# Editing a minibinder against a thiol-disulfide isomerase

The target is a thiol-disulfide isomerase from Bacteroidota, or possibly one domain of it.

Target sequence: MLSIFTLFSQETITWETNYETALLKAKKENKLILMNFSGSDWCANCIRLEKAVFTTDAFFNYSKDKFILLRLDFPQRSKNKLSEEQTKHNEALAEKFNPEGEFPLVIILNTSGKTVGKTGYVDGGADPFIKTIEKIIN

Starting binder, 84 residues: DDDDDDDEDEQKRMERYYVFLFRYSKYVRRYERIRANGGRNGEATRELIRAVRKLIREVRKAGSSDKMDELIALLELLLAALEQ

Co-folded model of the target and the binder:
Amino acid sequence: MLSIFTLFSQETITWETNYETALLKAKKENKLILMNFSGSDWCANCIRLEKAVFTTDAFFNYSKDKFILLRLDFPQRSKNKLSEEQTKHNEALAEKFNPEGEFPLVIILNTSGKTVGKTGYVDGGADPFIKTIEKIIN
Amino acid sequence: DDDDDDDEDEQKRMERYYVFLFRYSKYVRRYERIRANGGRNGEATRELIRAVRKLIREVRKAGSSDKMDELIALLELLLAALEQ
């Protein structure tokens, strides 16, 4: 007998945009947080990192069981402007975690919101990036 | 002479400008919070003055352009408002 399952949503990379939500999920699921400061419409290395790493199957398969993913975007073009609430949220986190204004900046947090380590842009695609993250967490 | 190299240098200059503008915007919001509290936190004002002065020096070291000069003028206005 064939059961018609509703379409199982194919698991896709879900990026949180709210820090407190990411922290609660990280505690519940016993995961780290990978927090990415990005300039999606002006930062060339941020764009390269997204295309070469964050949107790949290799990164999805690596990250899904280890991290809650948190994206903090800082677009500069008016057509890409975030809501005032999201902008203030992202800027408050940047004041705390990115005082020097590094882009991209990837910070690994534990379930207490403490920094485990950080990295900037890593050339060469998903595999070198993943190796860099493994050095940070192991 | 390669136009691709000139385009890359211009893109790097614009990315530096956006990083500086990002920091300027954070300092403007910090100033607005100080003003909203009636200017009661003198330490926050002094820290912000130091941060704004440091950013002015960094923008000047990055080289002159119309955008960088405009940003310096904005930073100097912010500094003047803080020092009143």

The site combines aromatic loop residues (Trp42, Phe74, Phe103) with a helix bearing Glu91, Ala94 and Glu95. The binder's first helix lies across it.

Nothing here is measured in a lab: structures and outcomes alike are computed. Each step edits the running best, initially the starting binder, and is compared with it. Edited residues are the binder's, and the partners they touch are the target's.

## Step 1: E15W

Glu15, in helix 1, rests on Trp42 and hydrogen-bonds to the Ala44 backbone. What does tryptophan do here?

Result: The edit is predicted to be strongly deleterious and is dropped. No reliable bound arrangement emerges, perhaps because the bulky ring cannot replace glutamate as a hydrogen-bond acceptor.

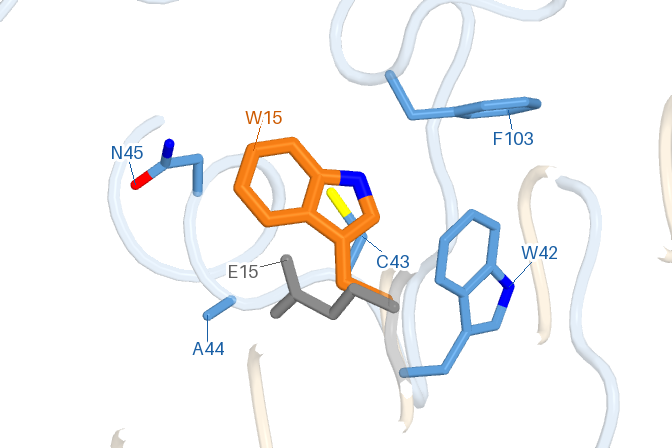
E15W, with the old side chain gray, the new one orange, and target residues including Trp42 and Ala44 blue. The close-ups each come from a single predicted structure, whose polar contacts are dashed; only those that persist from model to model count as bonds in the text.

## Step 2: R35V

Arg35, in helix 1, has no lasting target contact. How does valine compare?

Result: Predicted affinity is about the same, and the edit is not kept. Valine also finds no partner.

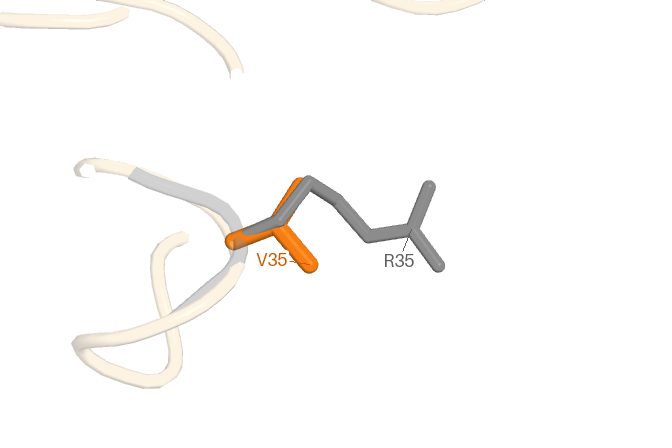
R35V, with the old binder overlaid on the new pose and no target residue close enough to draw.

## Step 3: K26I

Lys26, in helix 1, only grazes Ala94, Glu95, Asn98 and Pro99. What happens with isoleucine?

Result: It is expected to enhance affinity greatly, giving a new running best. Ile26 settles against Ala94 and Glu95, while binder Val19 gains contact with Gly101 and binder Arg23 with Glu100. A compact hydrophobic group probably seats the helix better than flexible lysine.

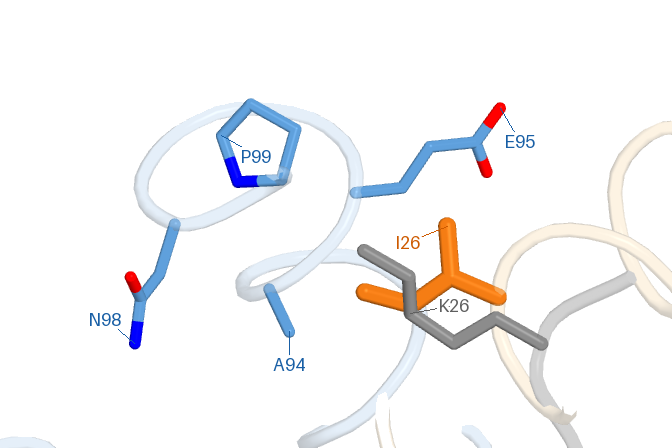
K26I beside target Ala94, Glu95, Asn98 and Pro99.

## Step 4: E15K

Glu15 engages Trp42 and the Ala44 backbone. What follows from reversing its charge?

Result: Lysine is expected to reduce affinity, so glutamate stays. Lys15 keeps Trp42 but bonds to the backbone of Phe103 instead of Ala44, and binder Gln11 loses its hydrogen bond to the Trp42 backbone. A donor apparently substitutes poorly for an acceptor.

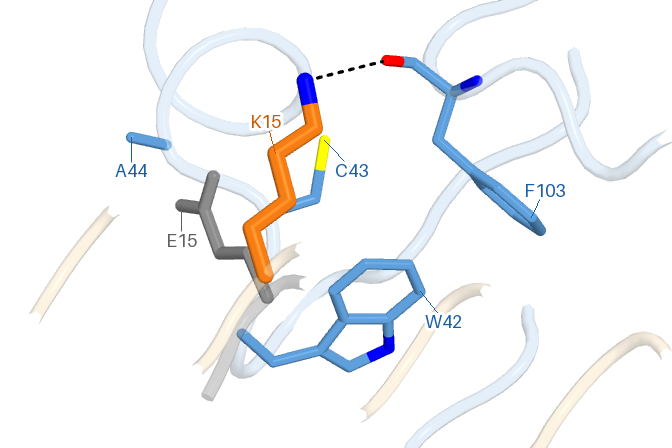
E15K among target Trp42, Cys43, Ala44 and Phe103.

## Step 5: L21A/F22L/R30K

In helix 1, Leu21 brushes Gln76, Phe22 sits among Phe74, Ala94, Asn98, Gly101 and Phe103, and Arg30 leans on Glu95. How do smaller residues fare?

Result: The set is predicted to be neutral and is not kept. Ala21 lacks a steady partner, Leu22 meets Phe74, Glu91 and Phe103, and Lys30 retains Glu95. A new hydrogen bond from binder Ser25 to Glu91 may offset lost packing.

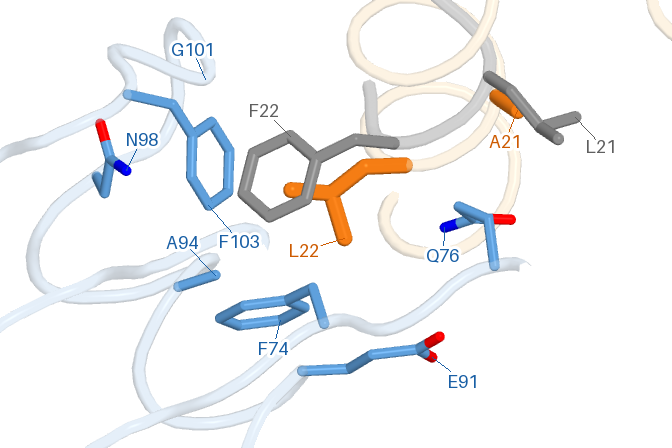
L21A/F22L near target Phe74, Gln76, Glu91 and Phe103.

## Step 6: E70A

Glu70, in helix 3, lies outside the interface. Does alanine change anything?

Result: The prediction is neutral, and Glu70 stays. Alanine is likewise out of contact.

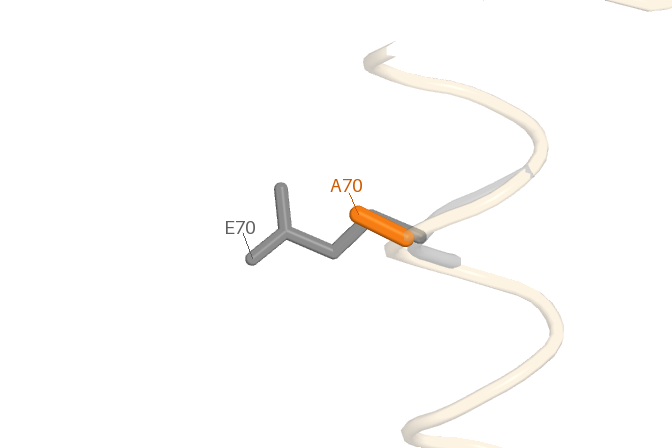
E70A, with no target residue near enough to show.

## Step 7: R23P

Arg23, in helix 1, lies against Glu100. What is the effect of proline?

Result: A large reduction in affinity is expected, so the edit is discarded. Pro23 has no steady partner. Binder Glu15 and Ile26 gain contacts, while binder Gln11 and Val19 lose some. Proline lacks a backbone amide hydrogen and probably distorts the helix.

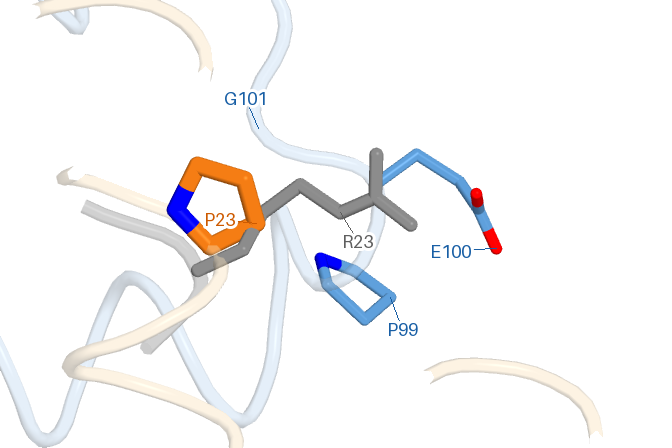
R23P opposite target Pro99, Glu100 and Gly101.

## Step 8: Y18E/F22W/I26R

In helix 1, Tyr18 touches Trp42 and Gln76, Phe22 occupies the Phe74/Phe103 patch, and Ile26 covers Ala94 and Glu95. What if charges flank a larger ring?

Result: The combination is predicted to be strongly deleterious and is dropped. Glu18 still reaches Trp42 and Gln76, and Trp22 stays in the patch, but Arg26 shifts to Glu91 and the Pro99 backbone. Binder Lys54 pairs with Glu100, which also nears the like-charged binder Glu58. Lost hydrophobic packing is a plausible cause, though no edit is isolated.

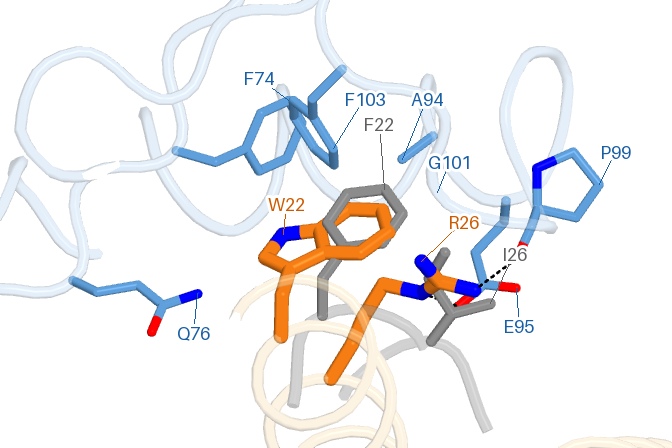
F22W/I26R with target Phe74, Ala94, Pro99 and Phe103.

## Step 9: F22L/K54R/E83L

Phe22 fills the aromatic patch, Lys54 in helix 2 skims Glu100, and Glu83 in helix 3 has no steady partner. How do these replacements fare?

Result: Together they are predicted to be beneficial, and all enter the running best. Leu22 fits against Phe74, Ala94 and Phe103, Arg54 forms a salt bridge with Glu100, and Leu83 stays off the target. Binder Glu15 gains Cys43. Either packing or charge pairing could contribute, so credit cannot be assigned.

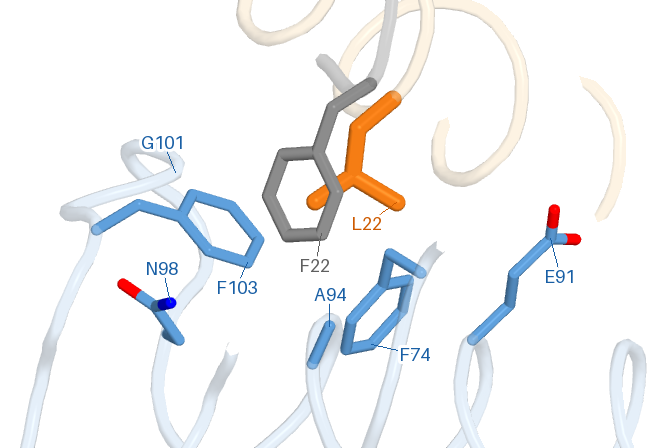
F22L amid target Phe74, Ala94 and Phe103.

## Step 10: Y18H/I26M/R29F

Tyr18 touches Trp42 and Gln76, and Ile26 touches Ala94 and Glu95. Arg29, further along helix 1, pairs with Glu91 beside the like-charged Lys88. What does changing all three do?

Result: The set is expected to reduce affinity and is left behind. His18 and Met26 keep the old partners, Met26 adds Pro99, and binder Arg30 pairs with Glu95. Phe29 moves to Ala92, where its ring may suit the charged surroundings poorly, but any of the edits could matter.

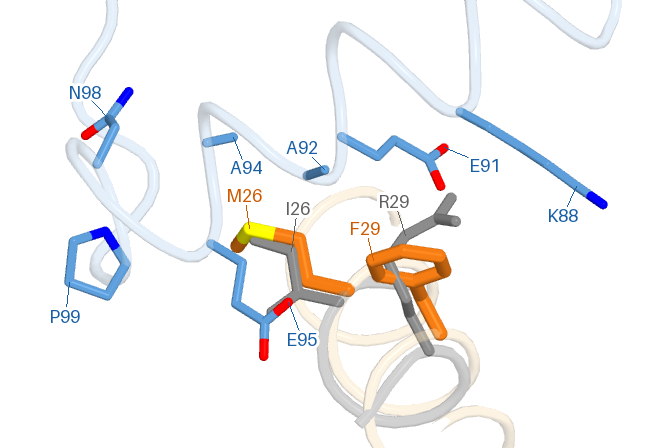
I26M/R29F along target Lys88, Glu91, Ala92 and Glu95.

## Step 11: V19Q/L22F/R54K

Val19, in helix 1, touches Trp42 and Gly101, Leu22 sits in the aromatic patch, and Arg54 pairs with Glu100. What does glutamine do alongside two reversions?

Result: Predicted affinity falls sharply, so the running best stands. Phe22 holds the patch and Lys54 the salt bridge, but Gln19 loses Gly101 and binder Gln11 loses its hydrogen bond. Polar glutamine may fit badly, though it is not tested alone.

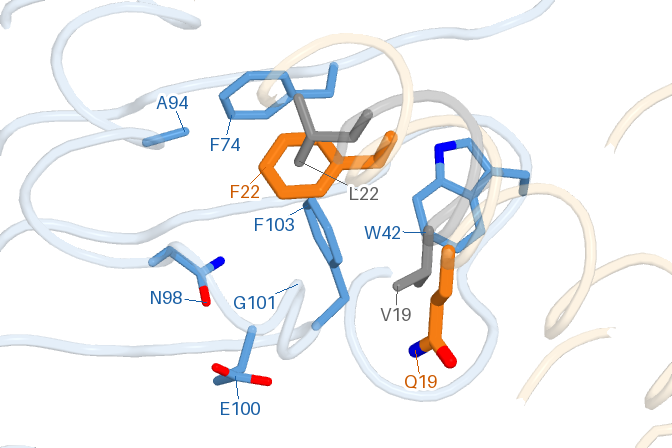
V19Q/L22F near target Trp42, Phe74, Gly101 and Phe103.

## Step 12: Y18Q/L22R/I26V

Tyr18, Leu22 and Ile26 form a stripe running from Trp42 across the aromatic patch to Glu95. How does a more polar stripe behave?

Result: It is predicted to be strongly deleterious and is discarded. The binder has no dependable placement. Burying arginine among aromatic rings is one possible cause.

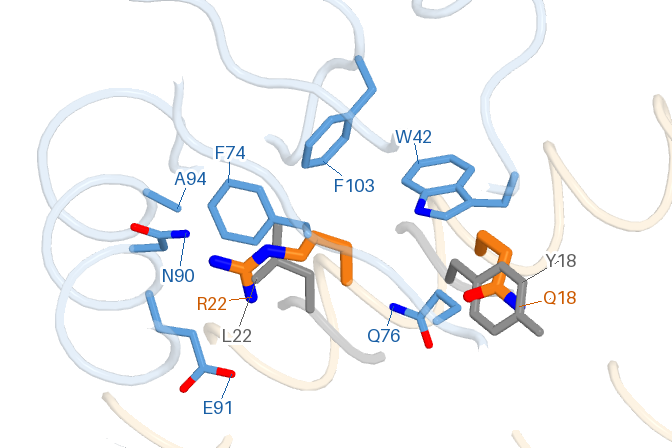
Y18Q/L22R with target Trp42, Phe74, Gln76 and Phe103.

## Step 13: E15V/V19I/R23E

Glu15 engages Trp42, Cys43 and Ala44, Val19 touches Trp42 and Gly101, and Arg23 now pairs with Glu100. What comes of editing them together?

Result: The edits are expected to reduce affinity greatly, and none is kept. The bound structure is too uncertain to read. Removing the acceptor at position 15 or placing an acid near Glu100 might each contribute.

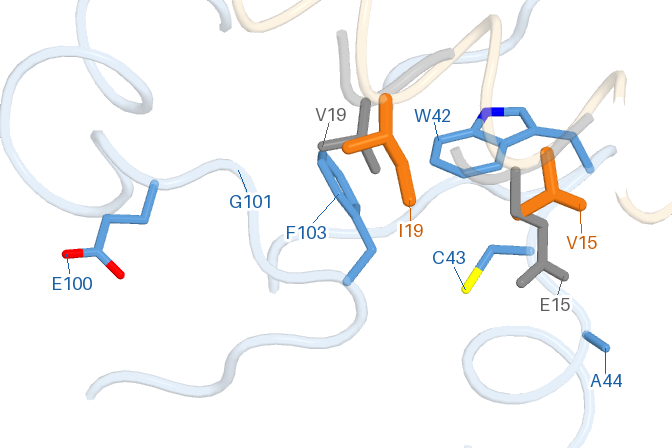
E15V/V19I beside target Trp42, Ala44 and Gly101.

## Step 14: M14W/L22T/R33H

Along helix 1, Met14 rests on Trp42, Leu22 occupies the aromatic patch, and Arg33 pairs with Glu95. How does this trio compare?

Result: The prediction is strongly deleterious, and the set is dropped. Trp14 loses Trp42, Thr22 trades Ala94 for Trp42 and Gln76, and His33 hydrogen-bonds to Glu95. Binder Val19, Ile26 and Arg29 also shed contacts, suggesting a helix shift that cannot be traced to one edit.

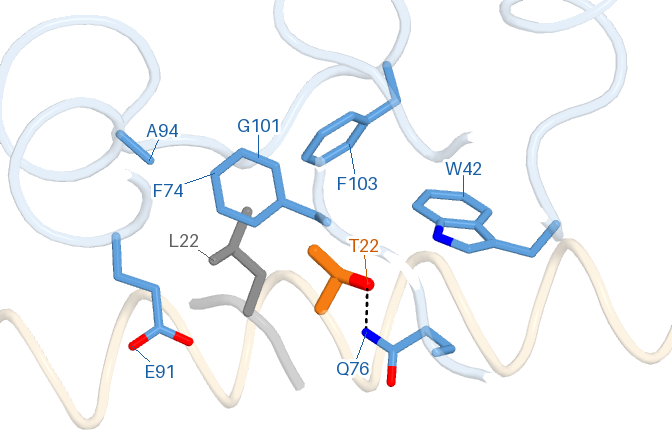
L22T among target Trp42, Phe74, Gln76 and Phe103.

## Step 15: I72V

Ile72, in helix 3, has no stable target contact. Does trimming it matter?

Result: Valine is predicted to be neutral and is not adopted. It too remains off the interface.

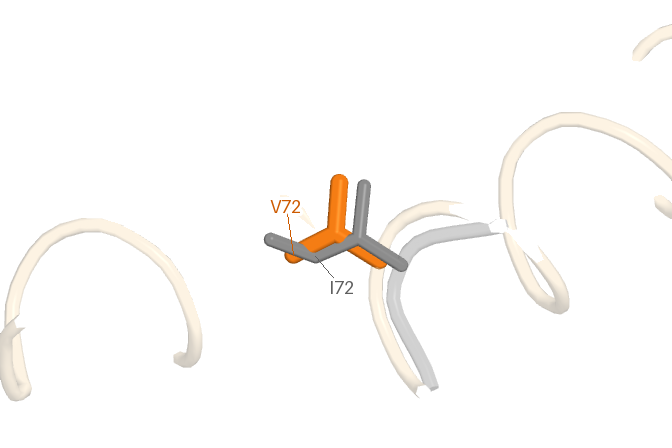
I72V, with no target residue within drawing range.

## Step 16: E15T

Glu15 touches Trp42 and Cys43 and bonds to the Ala44 backbone. What about a short polar residue?

Result: Threonine is expected to reduce affinity, so Glu15 remains. Thr15 keeps only Trp42 and is probably too short to reach Ala44.

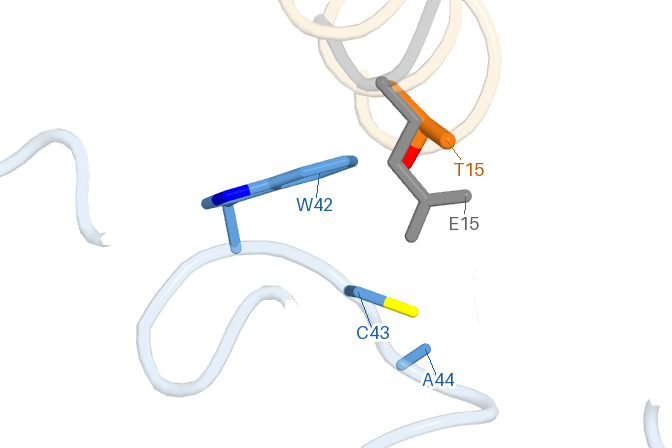
E15T next to target Trp42, Cys43 and Ala44.

## Step 17: R29Y

Arg29 lies against Lys88 and forms a salt bridge with Glu91. How does tyrosine fare?

Result: The edit is predicted to be deleterious and is set aside. Tyr29 moves to Ala92 and Glu95, and its large ring may suit this charged surface poorly.

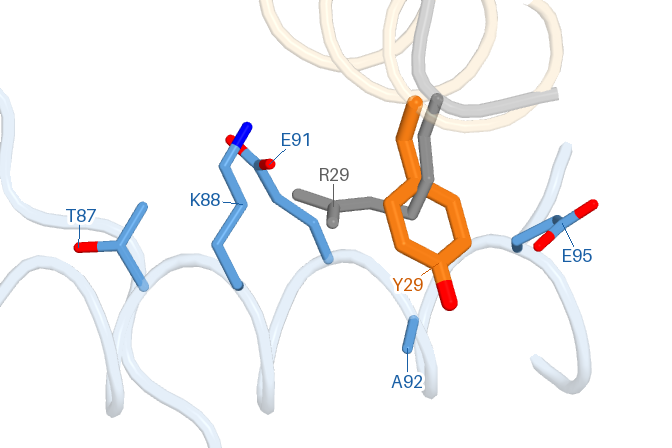
R29Y facing target Lys88, Glu91, Ala92 and Glu95.

## Step 18: R29H

Arg29 still meets Lys88 and Glu91. What happens with histidine?

Result: Little change in affinity is expected, and Arg29 stays. His29 only grazes Glu95, so the salt bridge seems dispensable, perhaps because repulsion from Lys88 disappears with it. Tyrosine's cost more likely reflects its bulk.

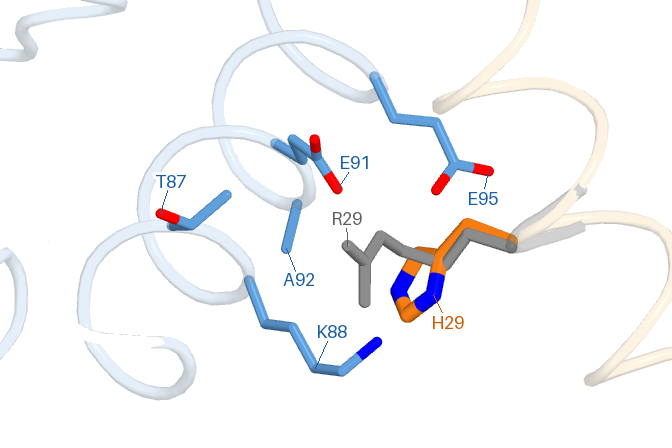
R29H near target Lys88, Glu91 and Glu95.

## Step 19: R23W

Arg23 rests against Glu100 and pairs with its charge. What does tryptophan bring?

Result: The swap is predicted to be neutral and is not kept. Trp23 covers Ala94, Glu95 and Pro99, while binder Ile26 loses Ala94 and binder Arg54 loses its salt bridge. New packing may balance these losses.

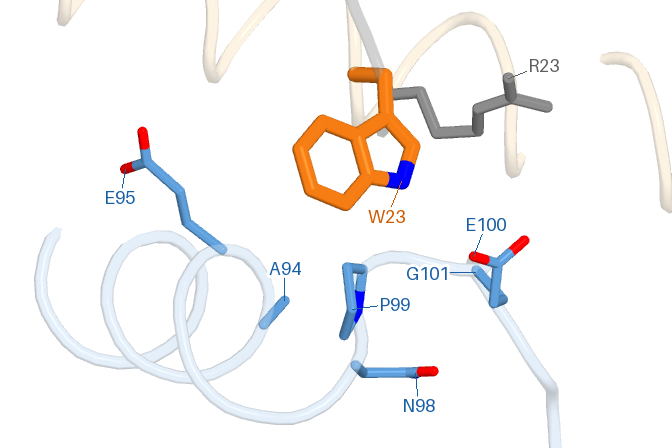
R23W with target Ala94, Glu95, Pro99 and Glu100.

## The overall best design

The best design comes from step 9 and carries F22L/K26I/K54R/E83L. Its interface is confidently modelled, and its predicted affinity is far better than the starting binder's.

Final sequence: DDDDDDDEDEQKRMERYYVFLLRYSIYVRRYERIRANGGRNGEATRELIRAVRRLIREVRKAGSSDKMDELIALLELLLAALLQ

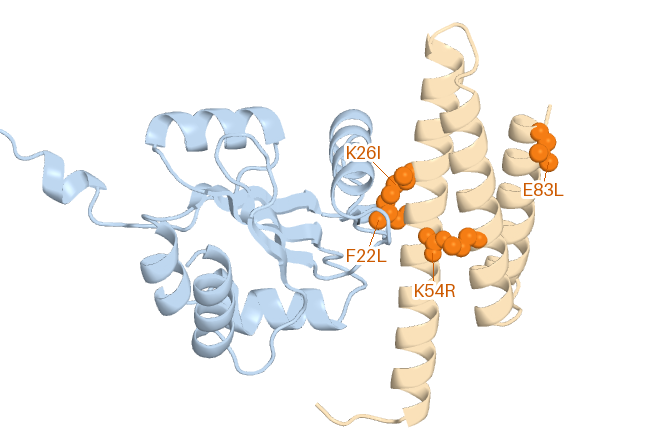
The final complex, with the target pale blue, the binder pale orange and the changed side chains as orange spheres.

## What this target wants from a binder

The predictions favor an unbroken helix with a hydrophobic stripe of binder Tyr18, Val19, Leu22 and Ile26, spanning target Trp42, Phe74, Phe103 and Ala94. Isoleucine at 26 is the only gain traced to a single edit. Position 22 accepts leucine or phenylalanine, while support for Tyr18 and Val19 comes only from combined edits. Position 15 favors glutamate, which reaches the target's Ala44 backbone.

Around this core, binder arginines 23, 29, 33 and 54 meet target glutamates, although histidine at 29 and tryptophan at 23 are tolerated. The predictions argue against proline within the binding helix, replacing Glu15, large aromatic rings at 29 and, less certainly, polar or charged replacements in the stripe. Single edits away from the interface make little predicted difference.